The starting design is a nanobody (VHH) against an SRPBCC family protein from Rhodococcus zopfii.

Target sequence: MASVTREITIAADADRAWQVLGDFTDGPVRMAPGFVLDSVLSEPGVRTVTFADGTVLREREITVDGRGRRLVYAIVGGTAPPEHDNASIQVSPLTDGRCTVTWTHDVLPAEFAPAWGRNMELVLDLFQKTLEGAQGIST

Starting nanobody: QVQLQESGGGLVQAGGSLRLSCAVSGISVSKSIMYWYRQAPGKQRELVAIILAKGVTRYADSAKGRFTISRDNTKNTVYLQMDNLKPEDTAVYYCNALRLGKEYWGQGTQVTVSS

Predicted starting complex, target first:
Amino acid sequence: MASVTREITIAADADRAWQVLGDFTDGPVRMAPGFVLDSVLSEPGVRTVTFADGTVLREREITVDGRGRRLVYAIVGGTAPPEHDNASIQVSPLTDGRCTVTWTHDVLPAEFAPAWGRNMELVLDLFQKTLEGAQGIST
Amino acid sequence: QVQLQESGGGLVQAGGSLRLSCAVSGISVSKSIMYWYRQAPGKQRELVAIILAKGVTRYADSAKGRFTISRDNTKNTVYLQMDNLKPEDTAVYYCNALRLGKEYWGQGTQVTVSS
Repeated sequence: MASVTREITIAADADRAWQVLGDFTDGPVRMAPGFVLDSVLSEPGVRTVTFADGTVLREREITVDGRGRRLVYAIVGGTAPPEHDNASIQVSPLTDGRCTVTWTHDVLPAEFAPAWGRNMELVLDLFQKTLEGAQGIST
Repeated sequence: QVQLQESGGGLVQAGGSLRLSCAVSGISVSKSIMYWYRQAPGKQRELVAIILAKGVTRYADSAKGRFTISRDNTKNTVYLQMDNLKPEDTAVYYCNALRLGKEYWGQGTQVTVSS
């Protein structure tokens, strides 16, 4: 399957989650501290994201919709990039003051999807712990 | 050729300790993200612990306070020290590496905790 989705519930309101995700330049480091080492806007509309394993990905902004709390981006280059990768992250408020974060990658070739799914789970766990005040990363 | 070889599993009584090792060849553990996963019979494989290339560690809630991930860069080996073991820790434990966007898995080592 060339599509992979992961969802998590965070004990934080949607605006707090969106303040991180909607920051296209710095969002990746803030979302996944320690897993993402650096994120910079390397040309208009493209962030270059550096991961702790030495991977570098170039990610093109497609949509940053603050009203809908939706981010869409595509992987357009970097270290052994997929042929095609479009990603969306949706933040949705819950009635009890929590939020959900739903992240989808549509990727080719489909063999990327399992590894993407495992990394997405890790990143969402890091994000949840960061927003909830949990100290999951030691230096 | 990249290889990850786990060892140190076995049978231990509840409350006991084990130290798992993952000997790595073909990639550097100091430049990789290294993971321990486990899989109990009939369950999904789950994350136990992570050590990032910069040495930062993370643990699943079930492992916090009992398990310690570490590495020896000279031996290119990653360890999982497991203390105060419980029957629910019974699983096959896997070493996993991410380096330059590629994943590598070991064959697993069985840990069995008897009551």

Residues are numbered sequentially along each chain, not by an antibody scheme. All structures and outcomes here are computed predictions, assessed at the interface rather than measured.

The binder's CDR3 lies along the target's Asp53, Gly54 and Thr55, with binder Arg99, Leu100 and Gly101 supplying hydrogen bonds, while binder Glu103 forms a salt bridge with target Arg118. Ile33 of CDR1 rests against target Phe35, Ala52 and Asp53. CDR2 covers the target's Gly34 and Phe35 loop and reaches its helical Leu122 and Leu126. Every swap is made in the binder, on the best design so far, called the baseline.

## Variant 1: positions 53 and 98

With Ala53 to Thr and Leu98 to Met, predicted engagement of the target intensifies. Thr53 keeps alanine's contact with target Ala52 and adds a hydrogen bond to its backbone, while Met98 lies against target Asp53 as leucine did. Neither swap is isolated, and both enter the baseline.

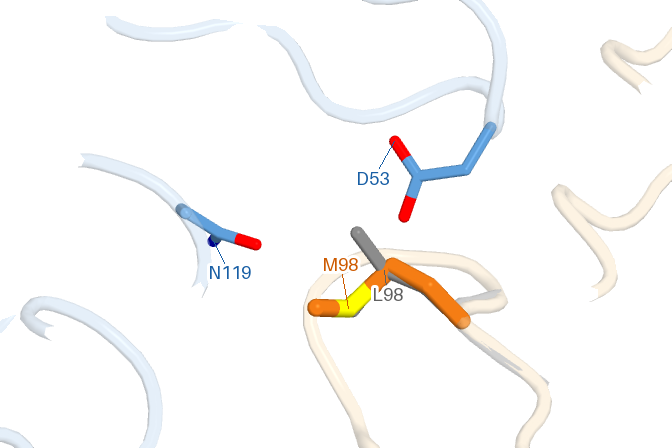
Leu98 to Met near target Asp53 and Asn119, with the old side chain gray, the new one orange and target residues blue. These views use one predicted model apiece and draw its polar contacts as dashes; only those that persist from model to model count as bonds in the text.

## Variant 2: positions 52 and 103

With Leu52 to Arg and Glu103 to Ile, the modelled association seems to deteriorate sharply, and the binder cannot be placed reliably. Leu52 had rested on target Gly34, and Glu103 had paired with target Arg118. Putting a charge into a nonpolar contact or removing the salt bridge could each be responsible.

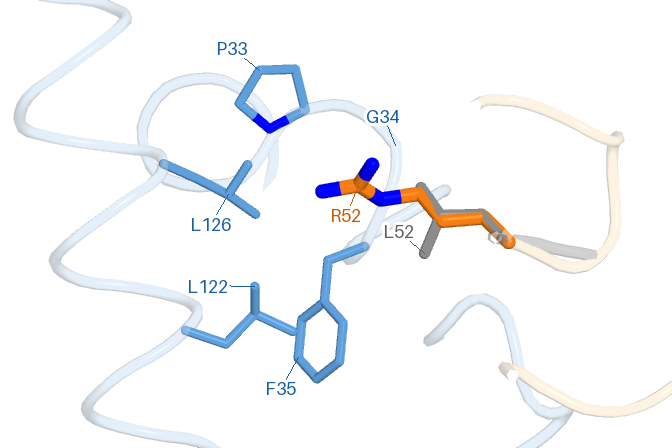
Leu52 to Arg, overlaid on the baseline pose, near target Gly34, Phe35 and Leu126.

## Variant 3: positions 98 and 100

Computed against the baseline, Met98 to Tyr with Leu100 to Glu is strongly negative for binding. No dependable pose emerges. Both original residues touched target Asp53, so a rigid ring may crowd that spot, or glutamate may be repelled by the aspartate.

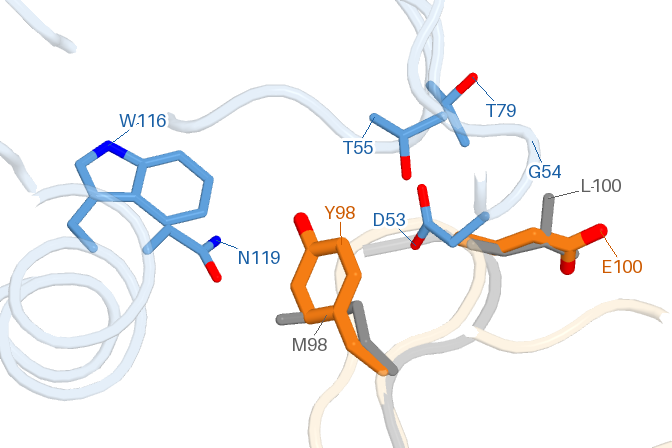
Met98 to Tyr and Leu100 to Glu, overlaid on the baseline pose, near target Asp53, Gly54 and Thr55.

## Variant 4: positions 31 and 100

With Lys31 to Phe and Leu100 to Lys, the binder's predicted hold loosens greatly, and its placement becomes uncertain. Lys31 only grazed target Ala52 and Asp53, whereas Leu100 bonded to that aspartate through its backbone, which lysine could also do. These contacts do not explain so large a loss.

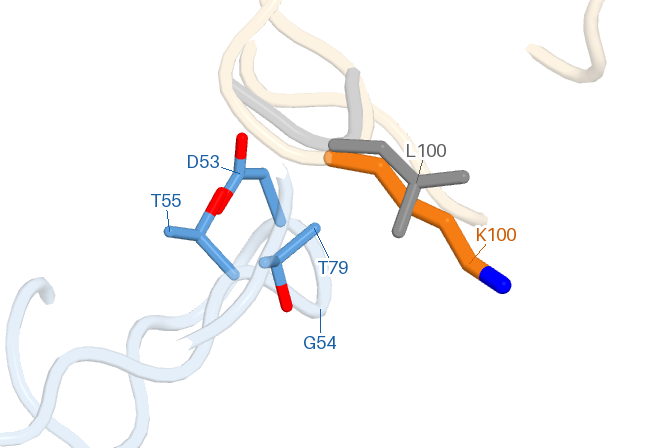
Leu100 to Lys beside target Asp53, Gly54, Thr55 and Thr79.

## Variant 5: positions 53 and 100

With Thr53 to Ala and Leu100 to Lys, modelled engagement intensifies. The restored alanine leaves target Ala52 to settle on target Gly34, bonding backbone to backbone, while Lys100 keeps leucine's contacts.

CDR2 gains more broadly: binder Leu52 reaches target Leu126, binder Val56 meets target Gly34, and binder Arg58 forms a salt bridge with target Asp125. This plausibly outweighs binder Tyr35 and Trp105 losing touch with target Leu122 and Arg118, respectively. The baseline now carries Ala53, Met98 and Lys100.

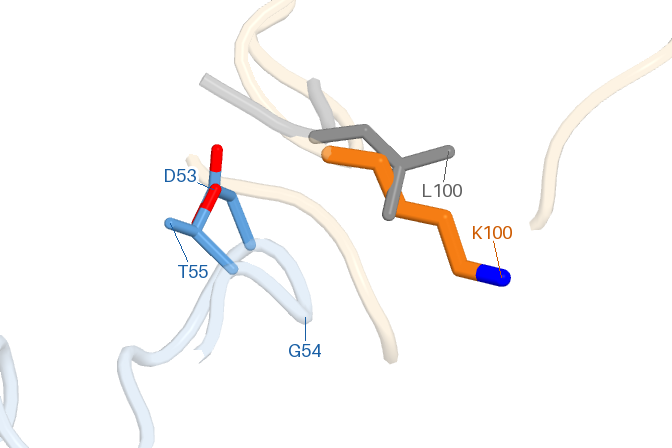
Leu100 to Lys beside target Asp53, Gly54 and Thr55.

## Variant 6: position 53

With Ala53 to Ser, the predicted association seems to deteriorate. Like threonine earlier, serine bonds to the backbone of target Ala52, and the bond to target Gly34 disappears. Binder Leu52 and Val56 lose their new contacts, although binder Lys54 picks up target Leu37. The hydroxyl probably draws CDR2 out of a more favorable seat, and alanine stays.

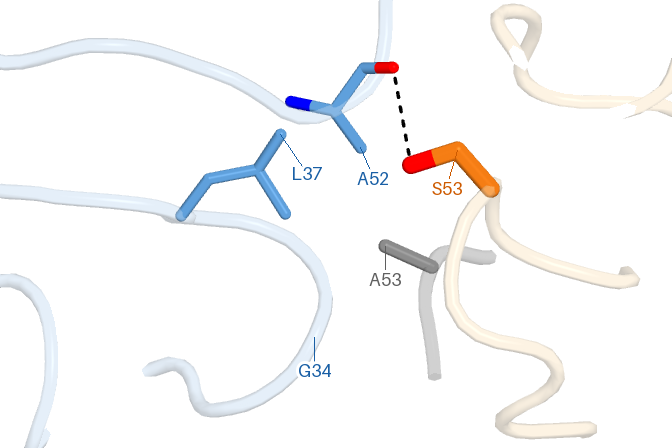
Ala53 to Ser among target Gly34, Leu37 and Ala52.

## Variant 7: position 55

Computed against the baseline, Gly55 to Asp is positive for binding. Neither residue touches the target consistently, so contacts do not explain the gain. Replacing a flexible glycine might steady CDR2. Asp55 joins the baseline.

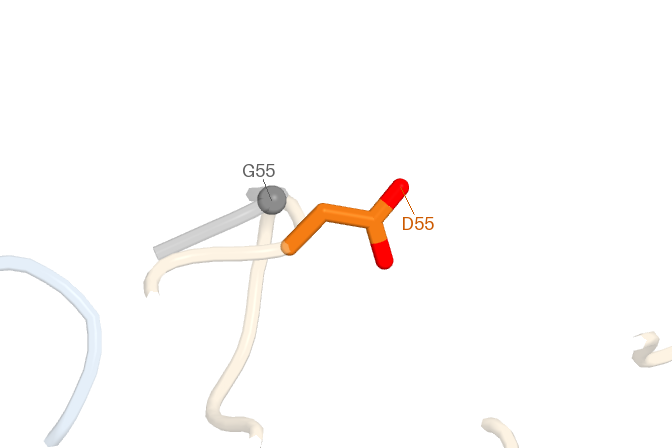
Gly55 to Asp, with no target residue close enough to draw.

## Variant 8: positions 35 and 58

With Tyr35 to Asn and Arg58 to Gln, the modelled hold loosens. Gln58 still lies against target Leu126 and Lys129 but, being neutral, gives up the salt bridge to target Asp125. Asn35 loses tyrosine's faint contact with target Asn119, and binder Met98 comes away from target Asp53. The lost charge pair is only one candidate cause, since the tyrosine ring may have been supporting CDR3.

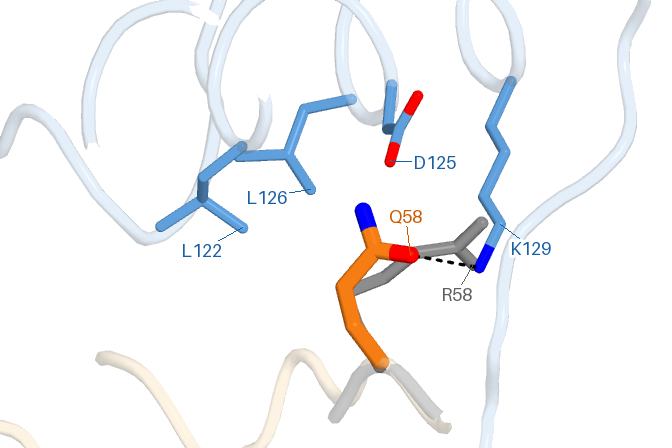
Arg58 to Gln facing target Leu122, Asp125, Leu126 and Lys129.

## Variant 9: positions 52 and 101

With Leu52 to Glu and Gly101 to Tyr, predicted engagement wanes steeply, leaving no trustworthy pose. Leu52 had covered target Gly34, Phe35 and Leu126, a nonpolar patch likely to disfavor a carboxylate. Gly101 had bonded through its backbone to target Asp53 and Thr55, where a large ring may fit poorly.

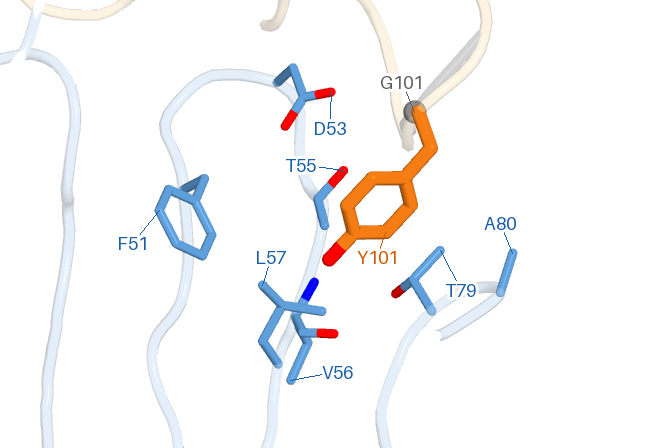
Gly101 to Tyr, overlaid on the baseline pose, near target Asp53, Thr55 and Thr79.

## Variant 10: positions 32 and 58

With Ser32 to Asn and Arg58 to Lys, the computed association seems to deteriorate severely, and the binder's position is unresolved. Ser32 only brushed target Ala52 and Asp53, and lysine retains the charge that paired with target Asp125. The old contacts offer little explanation, though asparagine might alter the shape of CDR1.

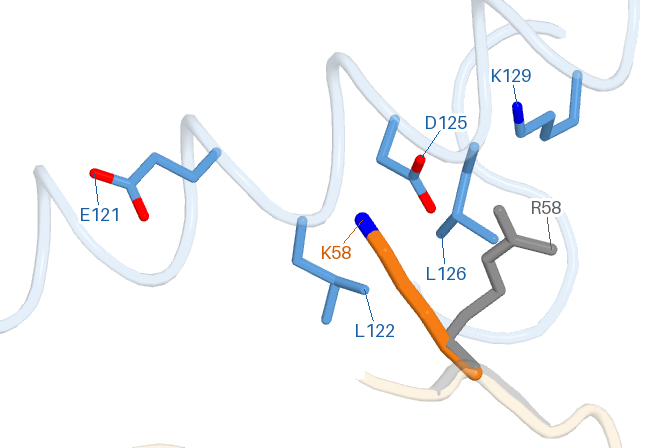
Arg58 to Lys, overlaid on the baseline pose, near target Asp125, Leu126 and Lys129.

## Variant 11: positions 58 and 101

Computed against the baseline, Arg58 to Leu with Gly101 to Leu is about flat for binding. Leu58 trades the salt bridge for nonpolar contact spanning target Leu122 and Leu126. Leu101 keeps the backbone bond to target Asp53 and loses the one to target Thr55, instead leaning on that threonine and target Trp116. Gains and losses may cancel, and neither swap is kept.

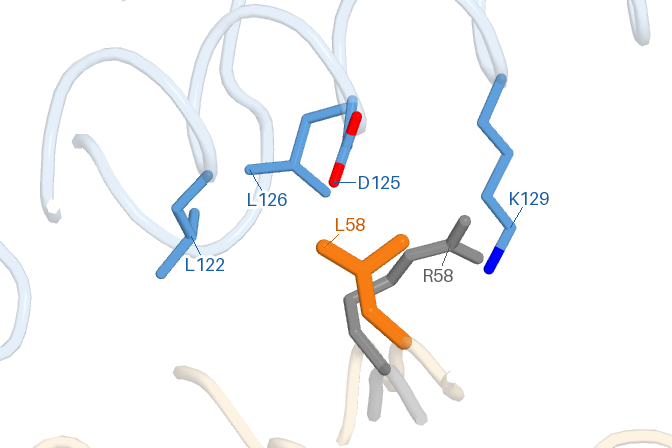
Arg58 to Leu facing target Leu122, Asp125, Leu126 and Lys129.

## Variant 12: positions 33 and 100

With Ile33 to Asn and Lys100 to Thr, the predicted hold loosens greatly. Thr100 preserves lysine's contacts, but polar Asn33 releases target Phe35 and Ala52, retaining only Asp53. Binder Ala53 slips from target Gly34 to Ala52, and binder Leu52 leaves target Leu126. New contacts from binder Tyr37 to target Arg118 and binder Lys54 to target Leu37 apparently do not compensate. Lost hydrophobic packing at position 33 is the likelier cause, though it is not isolated.

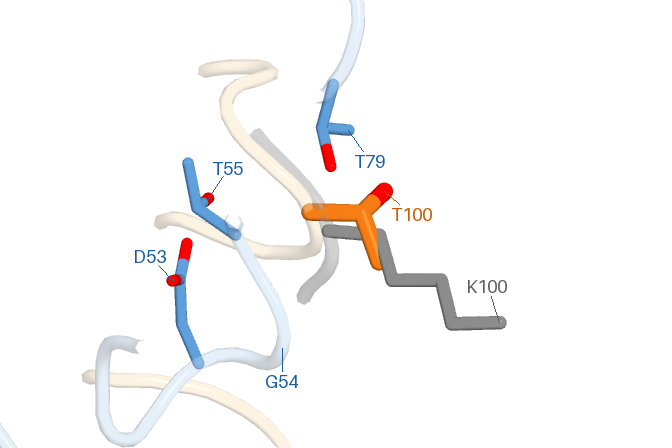
Lys100 to Thr beside target Asp53, Gly54, Thr55 and Thr79.

## Variant 13: positions 33 and 103

With Ile33 to Arg and Glu103 to Tyr, modelled engagement wanes sharply, and no reliable arrangement is found. A long, charged side chain replaces the isoleucine against target Phe35, and tyrosine cannot form glutamate's salt bridge with target Arg118. Either change could account for the loss.

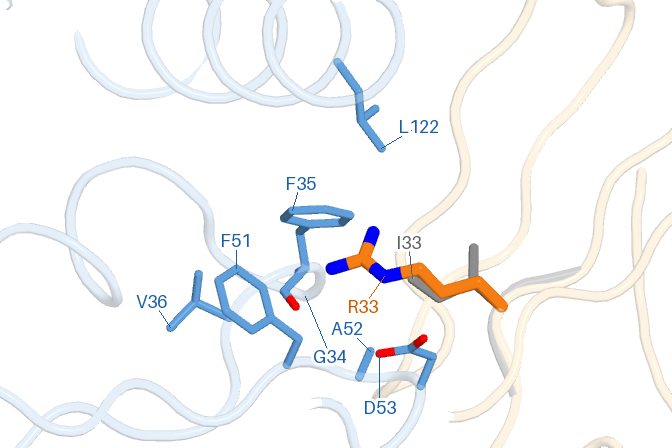
Ile33 to Arg, overlaid on the baseline pose, near target Phe35, Ala52 and Asp53.

## Variant 14: position 100

With Lys100 to Leu, the predicted association seems to hold. Leucine makes the same backbone bonds to target Asp53 and the same contact with target Gly54, although binder Gly101 loses its bond to target Thr55. Position 100 appears to act mainly through its backbone, suggesting that variant 5 owed more to the restored alanine. Lys100 stays in the baseline.

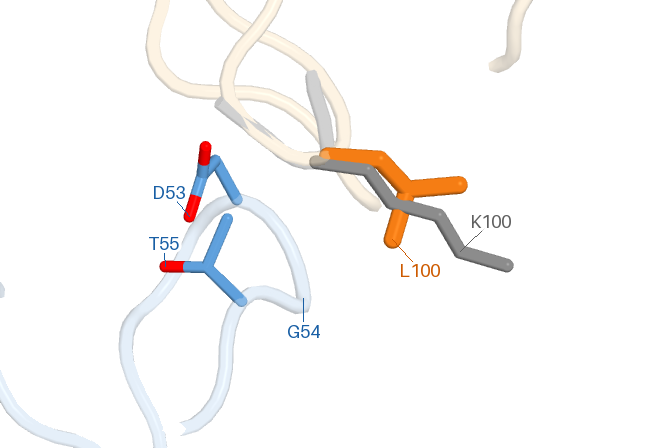
Lys100 to Leu beside target Asp53, Gly54 and Thr55.

## Variant 15: position 58

Computed against the baseline, Arg58 to Leu alone is roughly flat for binding. Arginine pairs with target Asp125 but also brings its positive charge close to target Lys129. Leucine removes both effects and lies across target Leu122, Leu126 and Lys129. The salt bridge therefore looks replaceable by nonpolar packing, though the baseline keeps Arg58.

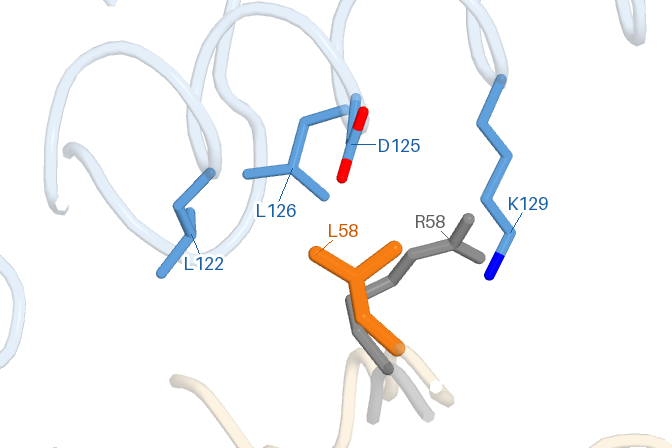
Arg58 to Leu alongside target Leu122, Asp125, Leu126 and Lys129.

## Variant 16: positions 53 and 101

With Ala53 to Tyr and Gly101 to Thr, the modelled hold loosens greatly. Both positions keep their backbone bonds, while Tyr53 adds contact with target Leu37 and Thr101 presses on target Thr55. The contacts do not explain the drop, though the added bulk may strain the loops.

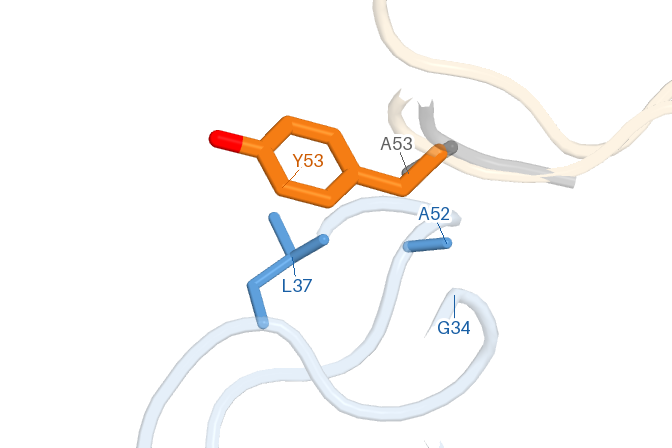
Ala53 to Tyr among target Gly34, Leu37 and Ala52.

## Variant 17: positions 53 and 99

With Ala53 to Tyr and Arg99 to His, predicted engagement wanes. Tyr53 again bonds to target Gly34 and reaches target Leu37. The shorter His99 only skims target Asp53, losing arginine's hydrogen bond to its backbone. That loss is a plausible cause, but tyrosine may contribute.

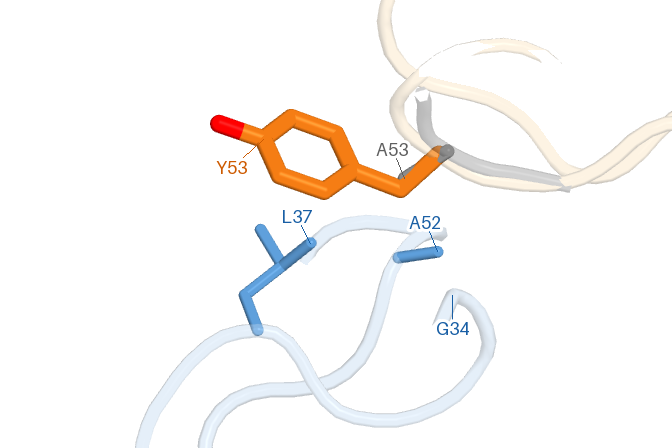
Ala53 to Tyr near target Gly34, Leu37 and Ala52.

## Variant 18: position 99

With Arg99 to Gly, the computed association seems to deteriorate. The bond from position 99 to the backbone of target Asp53 disappears, binder Lys100 loses part of its bonding to that aspartate, and binder Gly101 loses its bond to target Thr55. Binder Leu52 also leaves target Phe35, while binder Tyr37 gains a hydrogen bond to target Arg118. Arginine probably both grips the target and keeps the neighboring CDR3 backbone aligned.

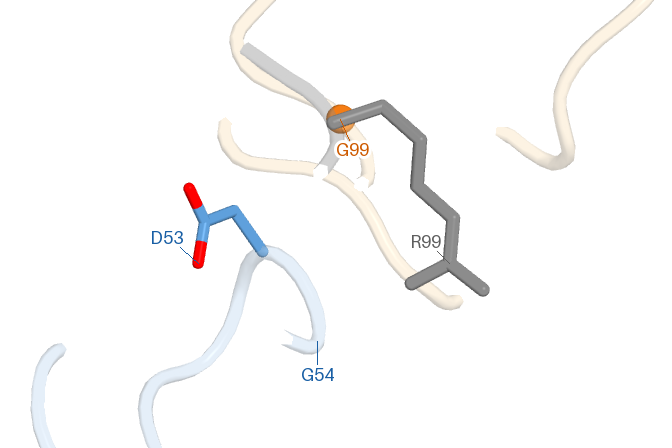
Arg99 to Gly beside target Asp53 and Gly54.

## The resulting design

The best design is variant 7, which differs from the start by Gly55 to Asp, Leu98 to Met and Leu100 to Lys. It is predicted to bind far better than the starting nanobody, with a confidently modelled interface.

Final sequence: QVQLQESGGGLVQAGGSLRLSCAVSGISVSKSIMYWYRQAPGKQRELVAIILAKDVTRYADSAKGRFTISRDNTKNTVYLQMDNLKPEDTAVYYCNAMRKGKEYWGQGTQVTVSS

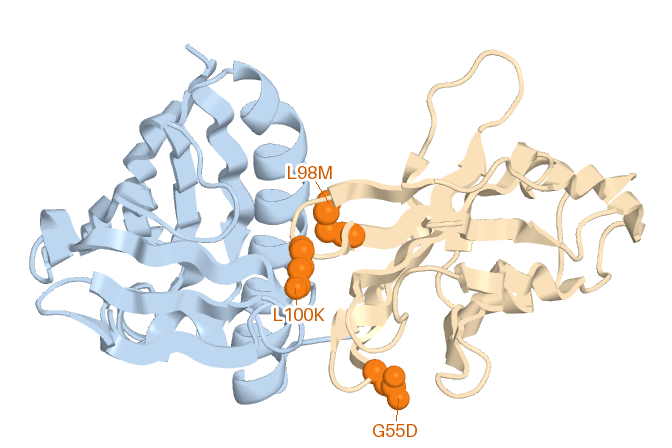
The whole final complex, with the target pale blue, the binder pale orange and side chains that differ from the start as orange spheres.

## What this target wants

The predictions favor a CDR3 that hydrogen-bonds to target Asp53 and Thr55, using binder Arg99 and the backbone of positions 100 and 101. Lysine and leucine serve about equally at binder position 100. Glycine suits 101, where leucine is also tolerated in one paired swap.

They also favor hydrophobic side chains at binder positions 33 and 52 around target Phe35, and alanine at binder position 53, seated against target Gly34. Binder position 58 can meet the target helix with either arginine or leucine. Binder Asp55 helps without a steady contact, while Met98 is retained but never tested alone. Binder Glu103, opposite target Arg118, looks worth keeping, although it is only replaced alongside other swaps.

The clearest binder swaps to avoid are serine at 53 and glycine at 99, each predicted to weaken binding on its own. Paired swaps argue more tentatively against polar or charged residues at 33 and 52, tyrosine at 53, threonine or tyrosine at 101, an acid at 100, and changes to Lys31, Ser32 or Tyr35, however lightly these touch the target.